A nanobody against a bacterial PaaI family thioesterase

A phenylalanine lies exposed on a strand of the target, a bacterial PaaI family thioesterase, next to a short loop of glutamate, glycine and serine. The binder is a nanobody placed across these strands and this loop. All structures and binding outcomes here come from computation, and none has been measured.

Target sequence: MSQERVDSLNEFAREKHPGLVGVELLSCGPEEVTGRLDVRAELVAGTGFLWAPVVVTLADWLCAAGTPLHTPDGSSFTTIEFKSNFLGTVREGGAIFGRARPVHAGRTTQVWDVEVSDEGSGRTIALFRATQMILPPRS

Starting nanobody: QVQLVESGGALVQPGGSLRLSCAASGFTFKIYGMRWYRQAPGKEREWVAGMLVKNDETSYEDSVKGRFTISRDDARNTVYLQMNSLKPEDTAVYYCNVLSPEEYWGQGTQVTVSS

A model of the two together, with the target as the first chain:
Amino acid sequence: MSQERVDSLNEFAREKHPGLVGVELLSCGPEEVTGRLDVRAELVAGTGFLWAPVVVTLADWLCAAGTPLHTPDGSSFTTIEFKSNFLGTVREGGAIFGRARPVHAGRTTQVWDVEVSDEGSGRTIALFRATQMILPPRS
Amino acid sequence: QVQLVESGGALVQPGGSLRLSCAASGFTFKIYGMRWYRQAPGKEREWVAGMLVKNDETSYEDSVKGRFTISRDDARNTVYLQMNSLKPEDTAVYYCNVLSPEEYWGQGTQVTVSS
């Protein structure tokens, strides 16, 4: 469990890009990180559907929230690659839910998968994968 | 402890109706979505209907639109699936699914549509 970590990360993010976009972290553990986001008017494209990079913001933040749980104290990380396949979308007034899981947690790299779904229906709207490079402390 | 209990599955004739219920109990967590899935013998489990909890927006798989209605009773923490104009193709085990930070599944209730 890690309600303290969830609360701390949500507070940290409040004035940063994930918080400004509206990402809310819901759970954060070594095997799974979850979060959500309400689809408000400012986040939709001219078509009325959710702007695709917003989905990436949710997914990337979930990976970033989970990465430290597999990273030695004193080390840092940076994202070196991600990819998203968009399989559906959500209208203004809807919400999206993300579930991130590590698929590889090594000494020098981590790979995380995120499934993003329509919060109401449960249909998958995106599949996302990120690679984190683990950076040793500077001497 | 969280439990999801489906009920209401039965044997009915084509053209008949059933109402399925899914009672959620033991919540200490926020619920974001409530859904029904079904699985026919030898087939993959498929989504049927869903409801977004924050505003009660509903959605349906194409083959059930106009025949099935998802609804809920907040006071009882129960979600329903009203199934009308049932067809033999609707025969399946119906599962309740509740989304929270964790995802929960019921054990299923059998619906059989047969002469």

Residues are numbered sequentially along each chain, without an antibody numbering scheme. Edits are always to the binder, and each mutant is built on and compared with the incumbent, the best design so far.

In the starting model, the binder's Leu99 rests on that phenylalanine, the target's Phe97. The binder's Arg35, Trp47 and Leu52 meet the target's loop from Glu119 to Ser121, while its Tyr32 and Pro101 lie against the target's Leu26.

The first mutant combines Gly50→Ala, Leu52→Ile and Lys54→Thr in CDR2, and one would expect it to bind more weakly than the incumbent. In the incumbent, Gly50 grazes the target's Gly120 and Ser121, and Leu52 covers its Gly94, Glu119 and Gly120. Lys54 forms a salt bridge with the target's Asp38 and hydrogen bonds to the backbone of Gly93 and Gly94. The mutant has no reliable pose. Threonine is too short and lacks the charge to replace the lysine, a plausible cost, though the other edits may share the blame.

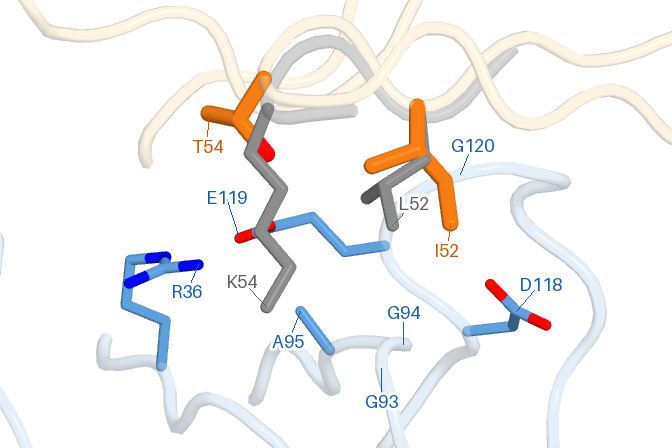
Leu52→Ile and Lys54→Thr near the target's Gly93, Gly94, Glu119 and Gly120, with old side chains gray, new ones orange and target residues blue. Here and below, any dashes link polar atoms that lie close in one sampled model; some don't hold up in repeat predictions, and the text doesn't count them.

Grafting Gly50→Lys, Glu57→Tyr and Leu99→Asn onto the incumbent loosens its predicted grip. Again the model cannot place the binder with confidence. Leu99, in CDR3, had packed against the target's Phe97 and Glu119, and a small polar asparagine probably makes a poor partner for the aromatic ring. Lysine also puts a long chain where glycine sat near the target's loop. Glu57 had only brushed the target's Gly93.

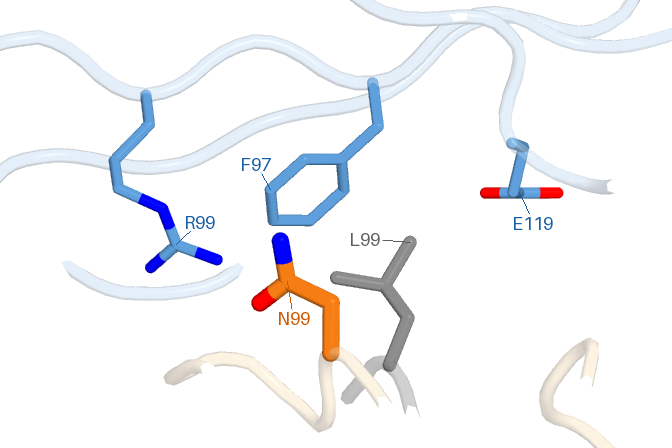
Leu99→Asn beside the target's Phe97, Arg99 and Glu119.

The calculations indicate that Met34→Phe with Glu57→Lys disfavors complex formation. Both original residues are marginal to the interface, Met34 in CDR1 just reaching the target's Gly120 and Glu57 in CDR2 its Gly93. The mutant has no dependable pose, and such faint contacts do not explain why.

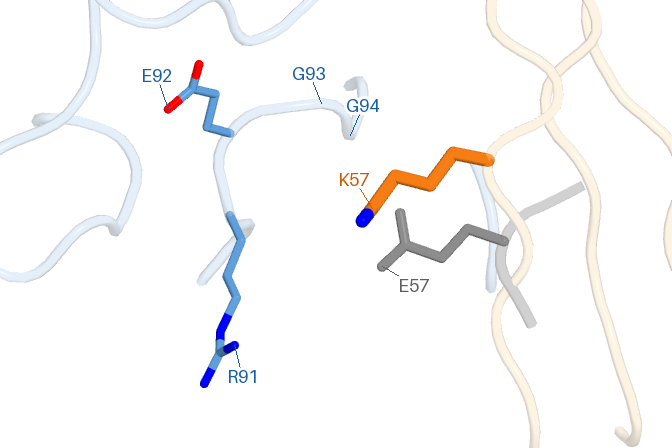
Glu57→Lys near the target's Arg91, Glu92, Gly93 and Gly94.

Glu57→Lys, applied alone, yields a binder predicted to be tighter. Lysine skims the target's Gly93 just as glutamate did, so no new contact accounts for the gain. Shedding a negative charge near an acidic surface may help. The result also points to Phe34 as the trouble in the preceding mutant, perhaps because its ring disturbs the nanobody's own packing. The Lys57 design becomes the incumbent.

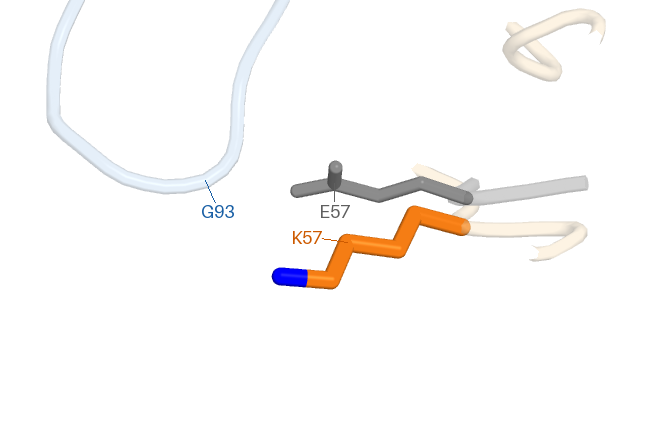
Glu57→Lys next to the target's Gly93.

With Gly33→Ala, Lys57→Leu and Pro101→Thr together, one would expect much tighter binding. In this incumbent's model, Pro101 of CDR3 rests on the target's Gly122. Thr101 instead lies against the target's Leu26 and makes a backbone hydrogen bond to its Thr34. Unlike proline, threonine has a backbone NH and more freedom to bend, which may help it meet the strand. Ala33 stays in light contact with the target's Glu119, and Leu57 brushes Gly94 as well as Gly93.

Elsewhere, the binder's Tyr32 gains a hydrogen bond to the target's Glu24, and its Phe29 settles on the target's Gln3. The binder's Arg35 loses its packing on the target's Gly120 and Ser121, and its Glu102 comes close to the target's like-charged Glu32. No single edit can take the credit, and all three are carried forward.

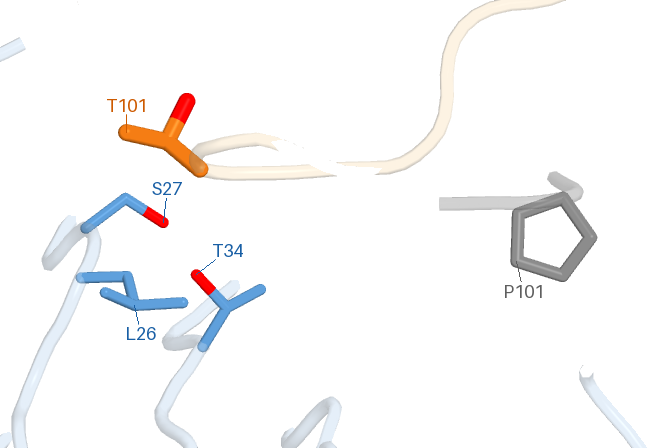
Pro101→Thr beside the target's Leu26, Ser27 and Thr34.

Adding Tyr32→Arg and Ser59→Arg greatly loosens the modelled grip. Tyr32, in CDR1, had packed on the target's Leu26 and Arg36 while hydrogen bonding to Glu24. Arginine keeps that packing, reaches Glu119 and forms a salt bridge with Glu24, but it also sets a positive charge beside the target's Arg36. That repulsion and the loss of the flat ring may outweigh the salt bridge. Arg59 only trades a faint contact with the target's Gly120 for one with Ser121, although its share of the loss is unknown.

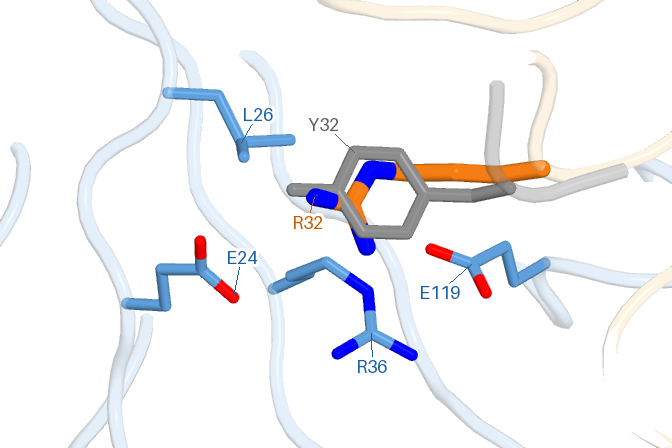
Tyr32→Arg among the target's Glu24, Leu26, Arg36 and Glu119.

The calculations indicate that Met34→Leu is roughly neutral toward complex formation. Neither side chain holds a lasting contact with the target. Leucine is close to methionine in size, so it presumably fits where the bulkier phenylalanine did not. The incumbent keeps Met34.

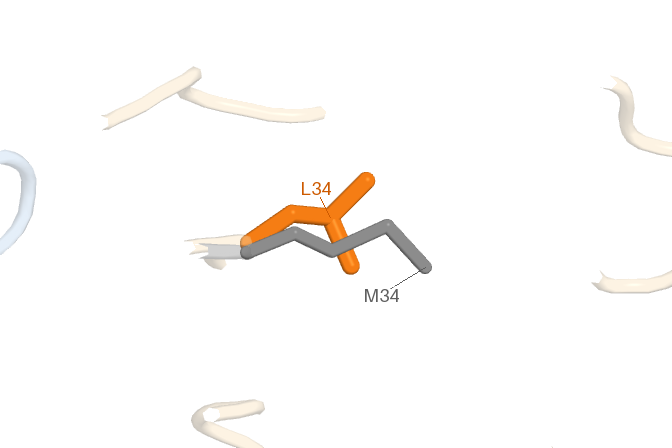
Met34→Leu, with no target residue close enough to be drawn.

Arg35→Tyr yields a far looser binder in the prediction. This CDR1 arginine hydrogen bonds to the backbone of the target's Glu119, and with tyrosine the model finds no trustworthy pose. A long, flexible hydrogen bond donor seems well suited to the loop's exposed backbone, which a rigid ring may be unable to reach in the same way. As this edit comes alone, the loss belongs to position 35.

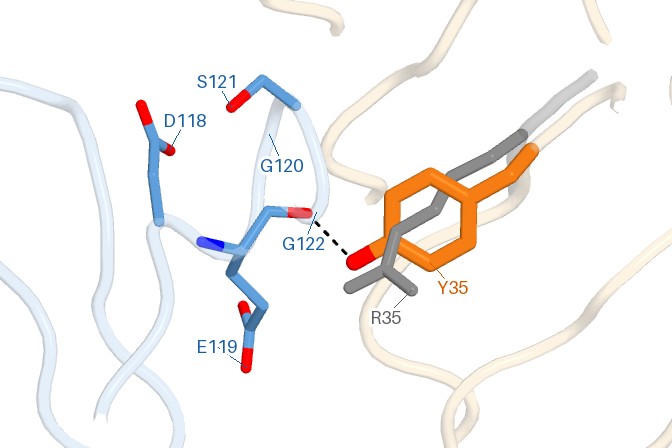
Arg35→Tyr facing the target's loop from Asp118 to Gly122.

One would expect the mutant carrying Phe29→Ser and Glu102→Arg to bind more tightly than the incumbent. Glu102, in CDR3, had sat near the target's Glu32, whereas arginine lightly touches Glu32 and Phe97. Relief of the repulsion between the glutamates is the likeliest reason, though the edits are not separated. Ser29, in CDR1, gives up the packing on the target's Gln3, and the binder's Tyr32 loses its hydrogen bond to the target's Glu24, so neither contact appears essential. Both edits enter the incumbent.

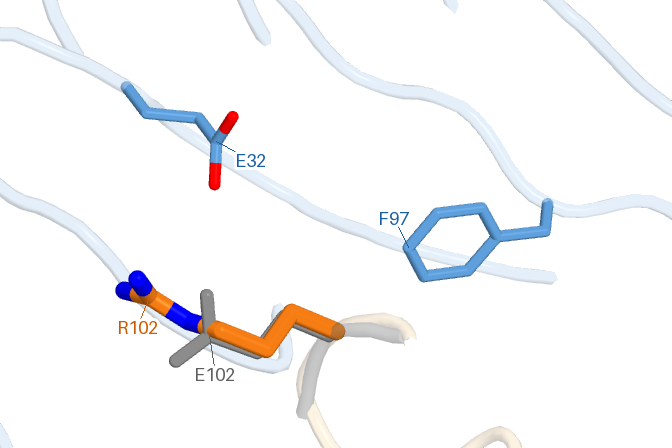
Glu102→Arg near the target's Glu32 and Phe97.

Grafting on Ser29→Phe, Leu57→Ala and Thr101→Pro sharply weakens the predicted grip. Phe29 barely reaches the target's Gln3, and Ala57 grazes Gly93 but no longer Gly94. Pro101 still packs on the target's Leu26 and adds Phe97, but the backbone hydrogen bond to Thr34 gives way to one with the target's Arg99. The binder's Ala33 and Arg35 also gain contacts with the target's loop. These additions do not compensate, which suggests that the bond to Thr34 matters, though the shorter side chain at 57 could contribute.

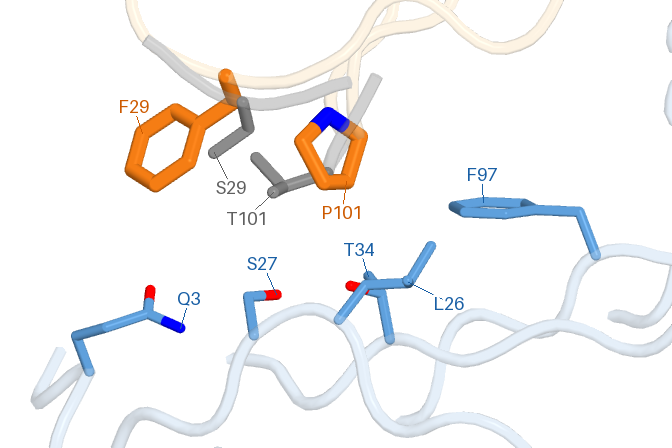
Thr101→Pro and Ser29→Phe with the target's Gln3, Leu26, Thr34 and Phe97.

According to the calculations, Tyr32→Leu with Arg35→Asn strongly disfavors complex formation. No convincing pose remains. Leucine offers less flat surface than tyrosine to the target's Leu26 and Arg36, and asparagine is probably too short to reach the backbone of Glu119. The earlier loss with tyrosine at 35 suggests that removing the arginine could suffice.

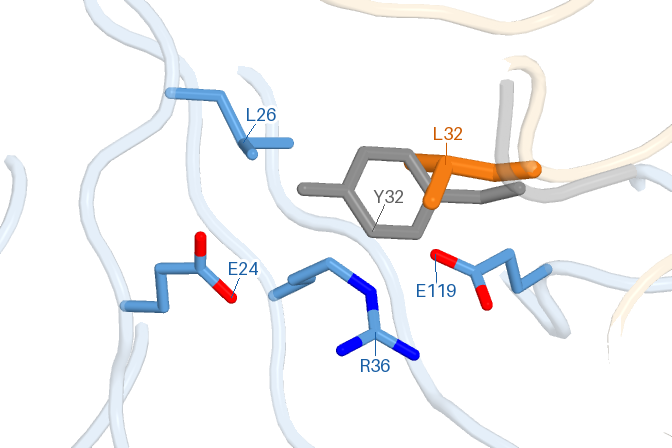
Tyr32→Leu among the target's Glu24, Leu26, Arg36 and Glu119.

Gly50→Tyr and Leu99→Arg, applied together, yield a binder predicted to be much looser. This mutant cannot be placed reliably either. Tyrosine adds a large ring where glycine sat just off the target's Gly120. Arginine replaces the hydrophobic contact on the target's Phe97 with a charge, in the neighborhood of the target's own Arg99. Either could be responsible.

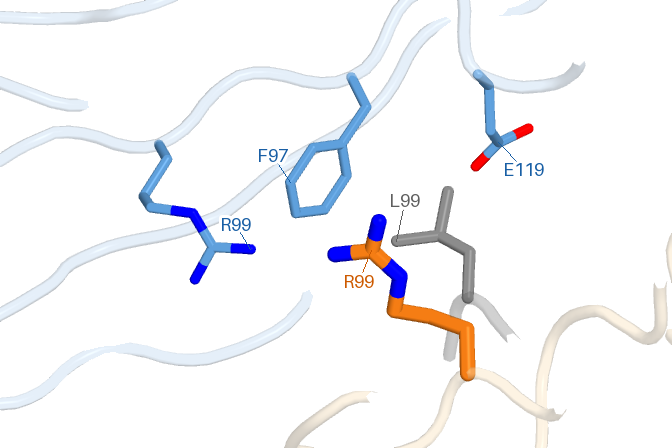
Leu99→Arg beside the target's Phe97, Arg99 and Glu119.

One would expect far weaker binding from Ser29→His with Thr101→Pro. Histidine, like serine, makes no persistent target contact. Proline stays on the target's Leu26 but loses the backbone hydrogen bond to Thr34, and extra contacts from the binder's Tyr32, Ala33 and Arg35 to the target's loop do not make up for it. Since Leu57 is retained this time, the case against proline grows stronger.

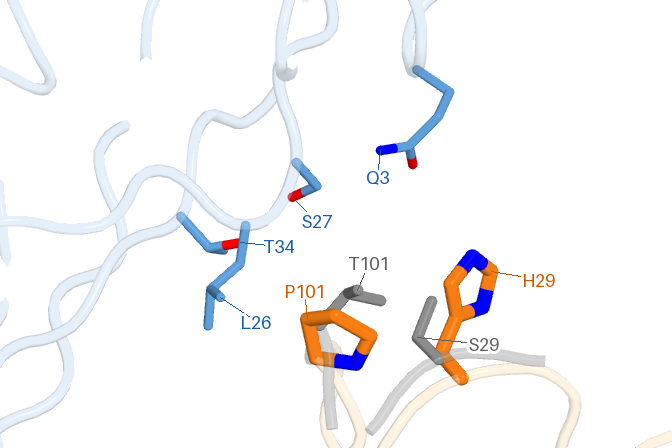
Thr101→Pro and Ser29→His with the target's Gln3, Leu26, Ser27 and Thr34.

Introducing Leu99→Tyr and Thr101→His loosens the modelled grip considerably. Tyr99 packs on the target's Phe97 and Glu119 as leucine did, and the binder's Arg35 gains packing on the target's Gly120. His101 keeps the contact with the target's Leu26 but loses the bond to Thr34. Histidine has a backbone NH, so that alone is not enough, and either larger side chain may hold CDR3 away from the strand.

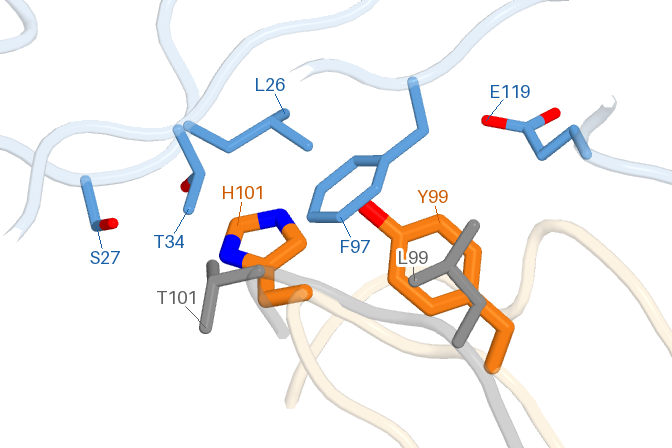
Leu99→Tyr and Thr101→His against the target's Leu26, Thr34, Phe97 and Glu119.

The calculations indicate that Ser29→Tyr with Met34→Leu is about neutral toward complex formation. Tyr29 packs on the target's Gln3, Leu34 stays clear of the target, and the binder's Tyr32 and Ala33 pick up packing on the target's Glu119. Contact with Gln3 again seems to be worth little, and the incumbent stands.

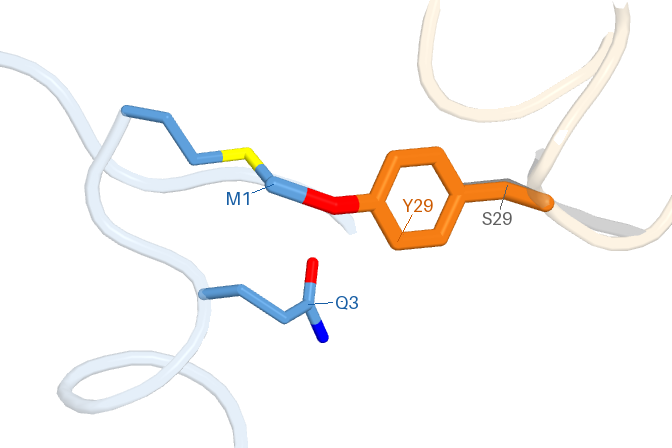
Ser29→Tyr near the target's Met1 and Gln3.

The best design overall carries Phe29→Ser, Gly33→Ala, Glu57→Leu, Pro101→Thr and Glu102→Arg relative to the start. It is predicted to bind far better than the starting nanobody, with a confidently modelled interface.

Final nanobody: QVQLVESGGALVQPGGSLRLSCAASGFTSKIYAMRWYRQAPGKEREWVAGMLVKNDLTSYEDSVKGRFTISRDDARNTVYLQMNSLKPEDTAVYYCNVLSTREYWGQGTQVTVSS

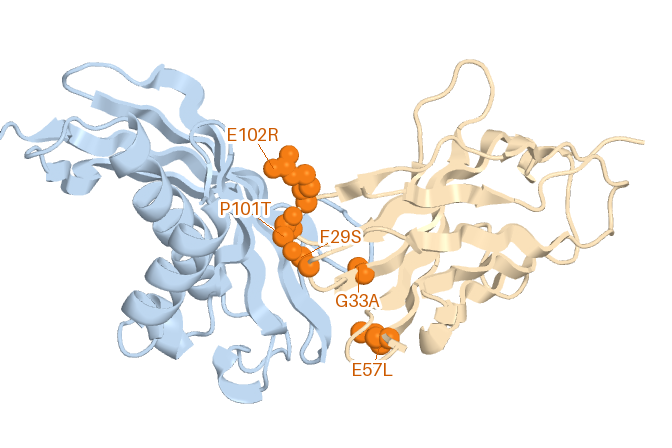
The final complex, with the target pale blue, the binder pale orange and side chains that differ from the start as orange spheres.

The predictions favor a binder that hydrogen bonds to this target's backbone and covers its exposed hydrophobic side chains. The firmest evidence is for a long donor, arginine, at binder position 35, reaching the backbone of the target's Glu119. Mutants with several edits also support a small residue such as threonine at 101, lying on the target's Leu26 and bonding to Thr34, a leucine at 99 on the target's Phe97, and a tyrosine at 32 across its Leu26 and Arg36.

In CDR2, the favored design keeps Leu52 over the target's Gly94 and loop, Lys54 paired with the target's Asp38, and Asn55 bonded to the backbone of its Gly93. The framework's Tyr37 and Trp47 hold the target's Ser121, although these two and Asn55 are never varied.

The models argue against glutamate at binder positions 57 and 102, proline at 101, phenylalanine at 34 and a positive charge beside the target's Arg36. Every mutant that enlarges the binder's Gly50 also fares worse in prediction, though always in company with other edits. Position 29 appears tolerant, and an added contact there brings no evident gain.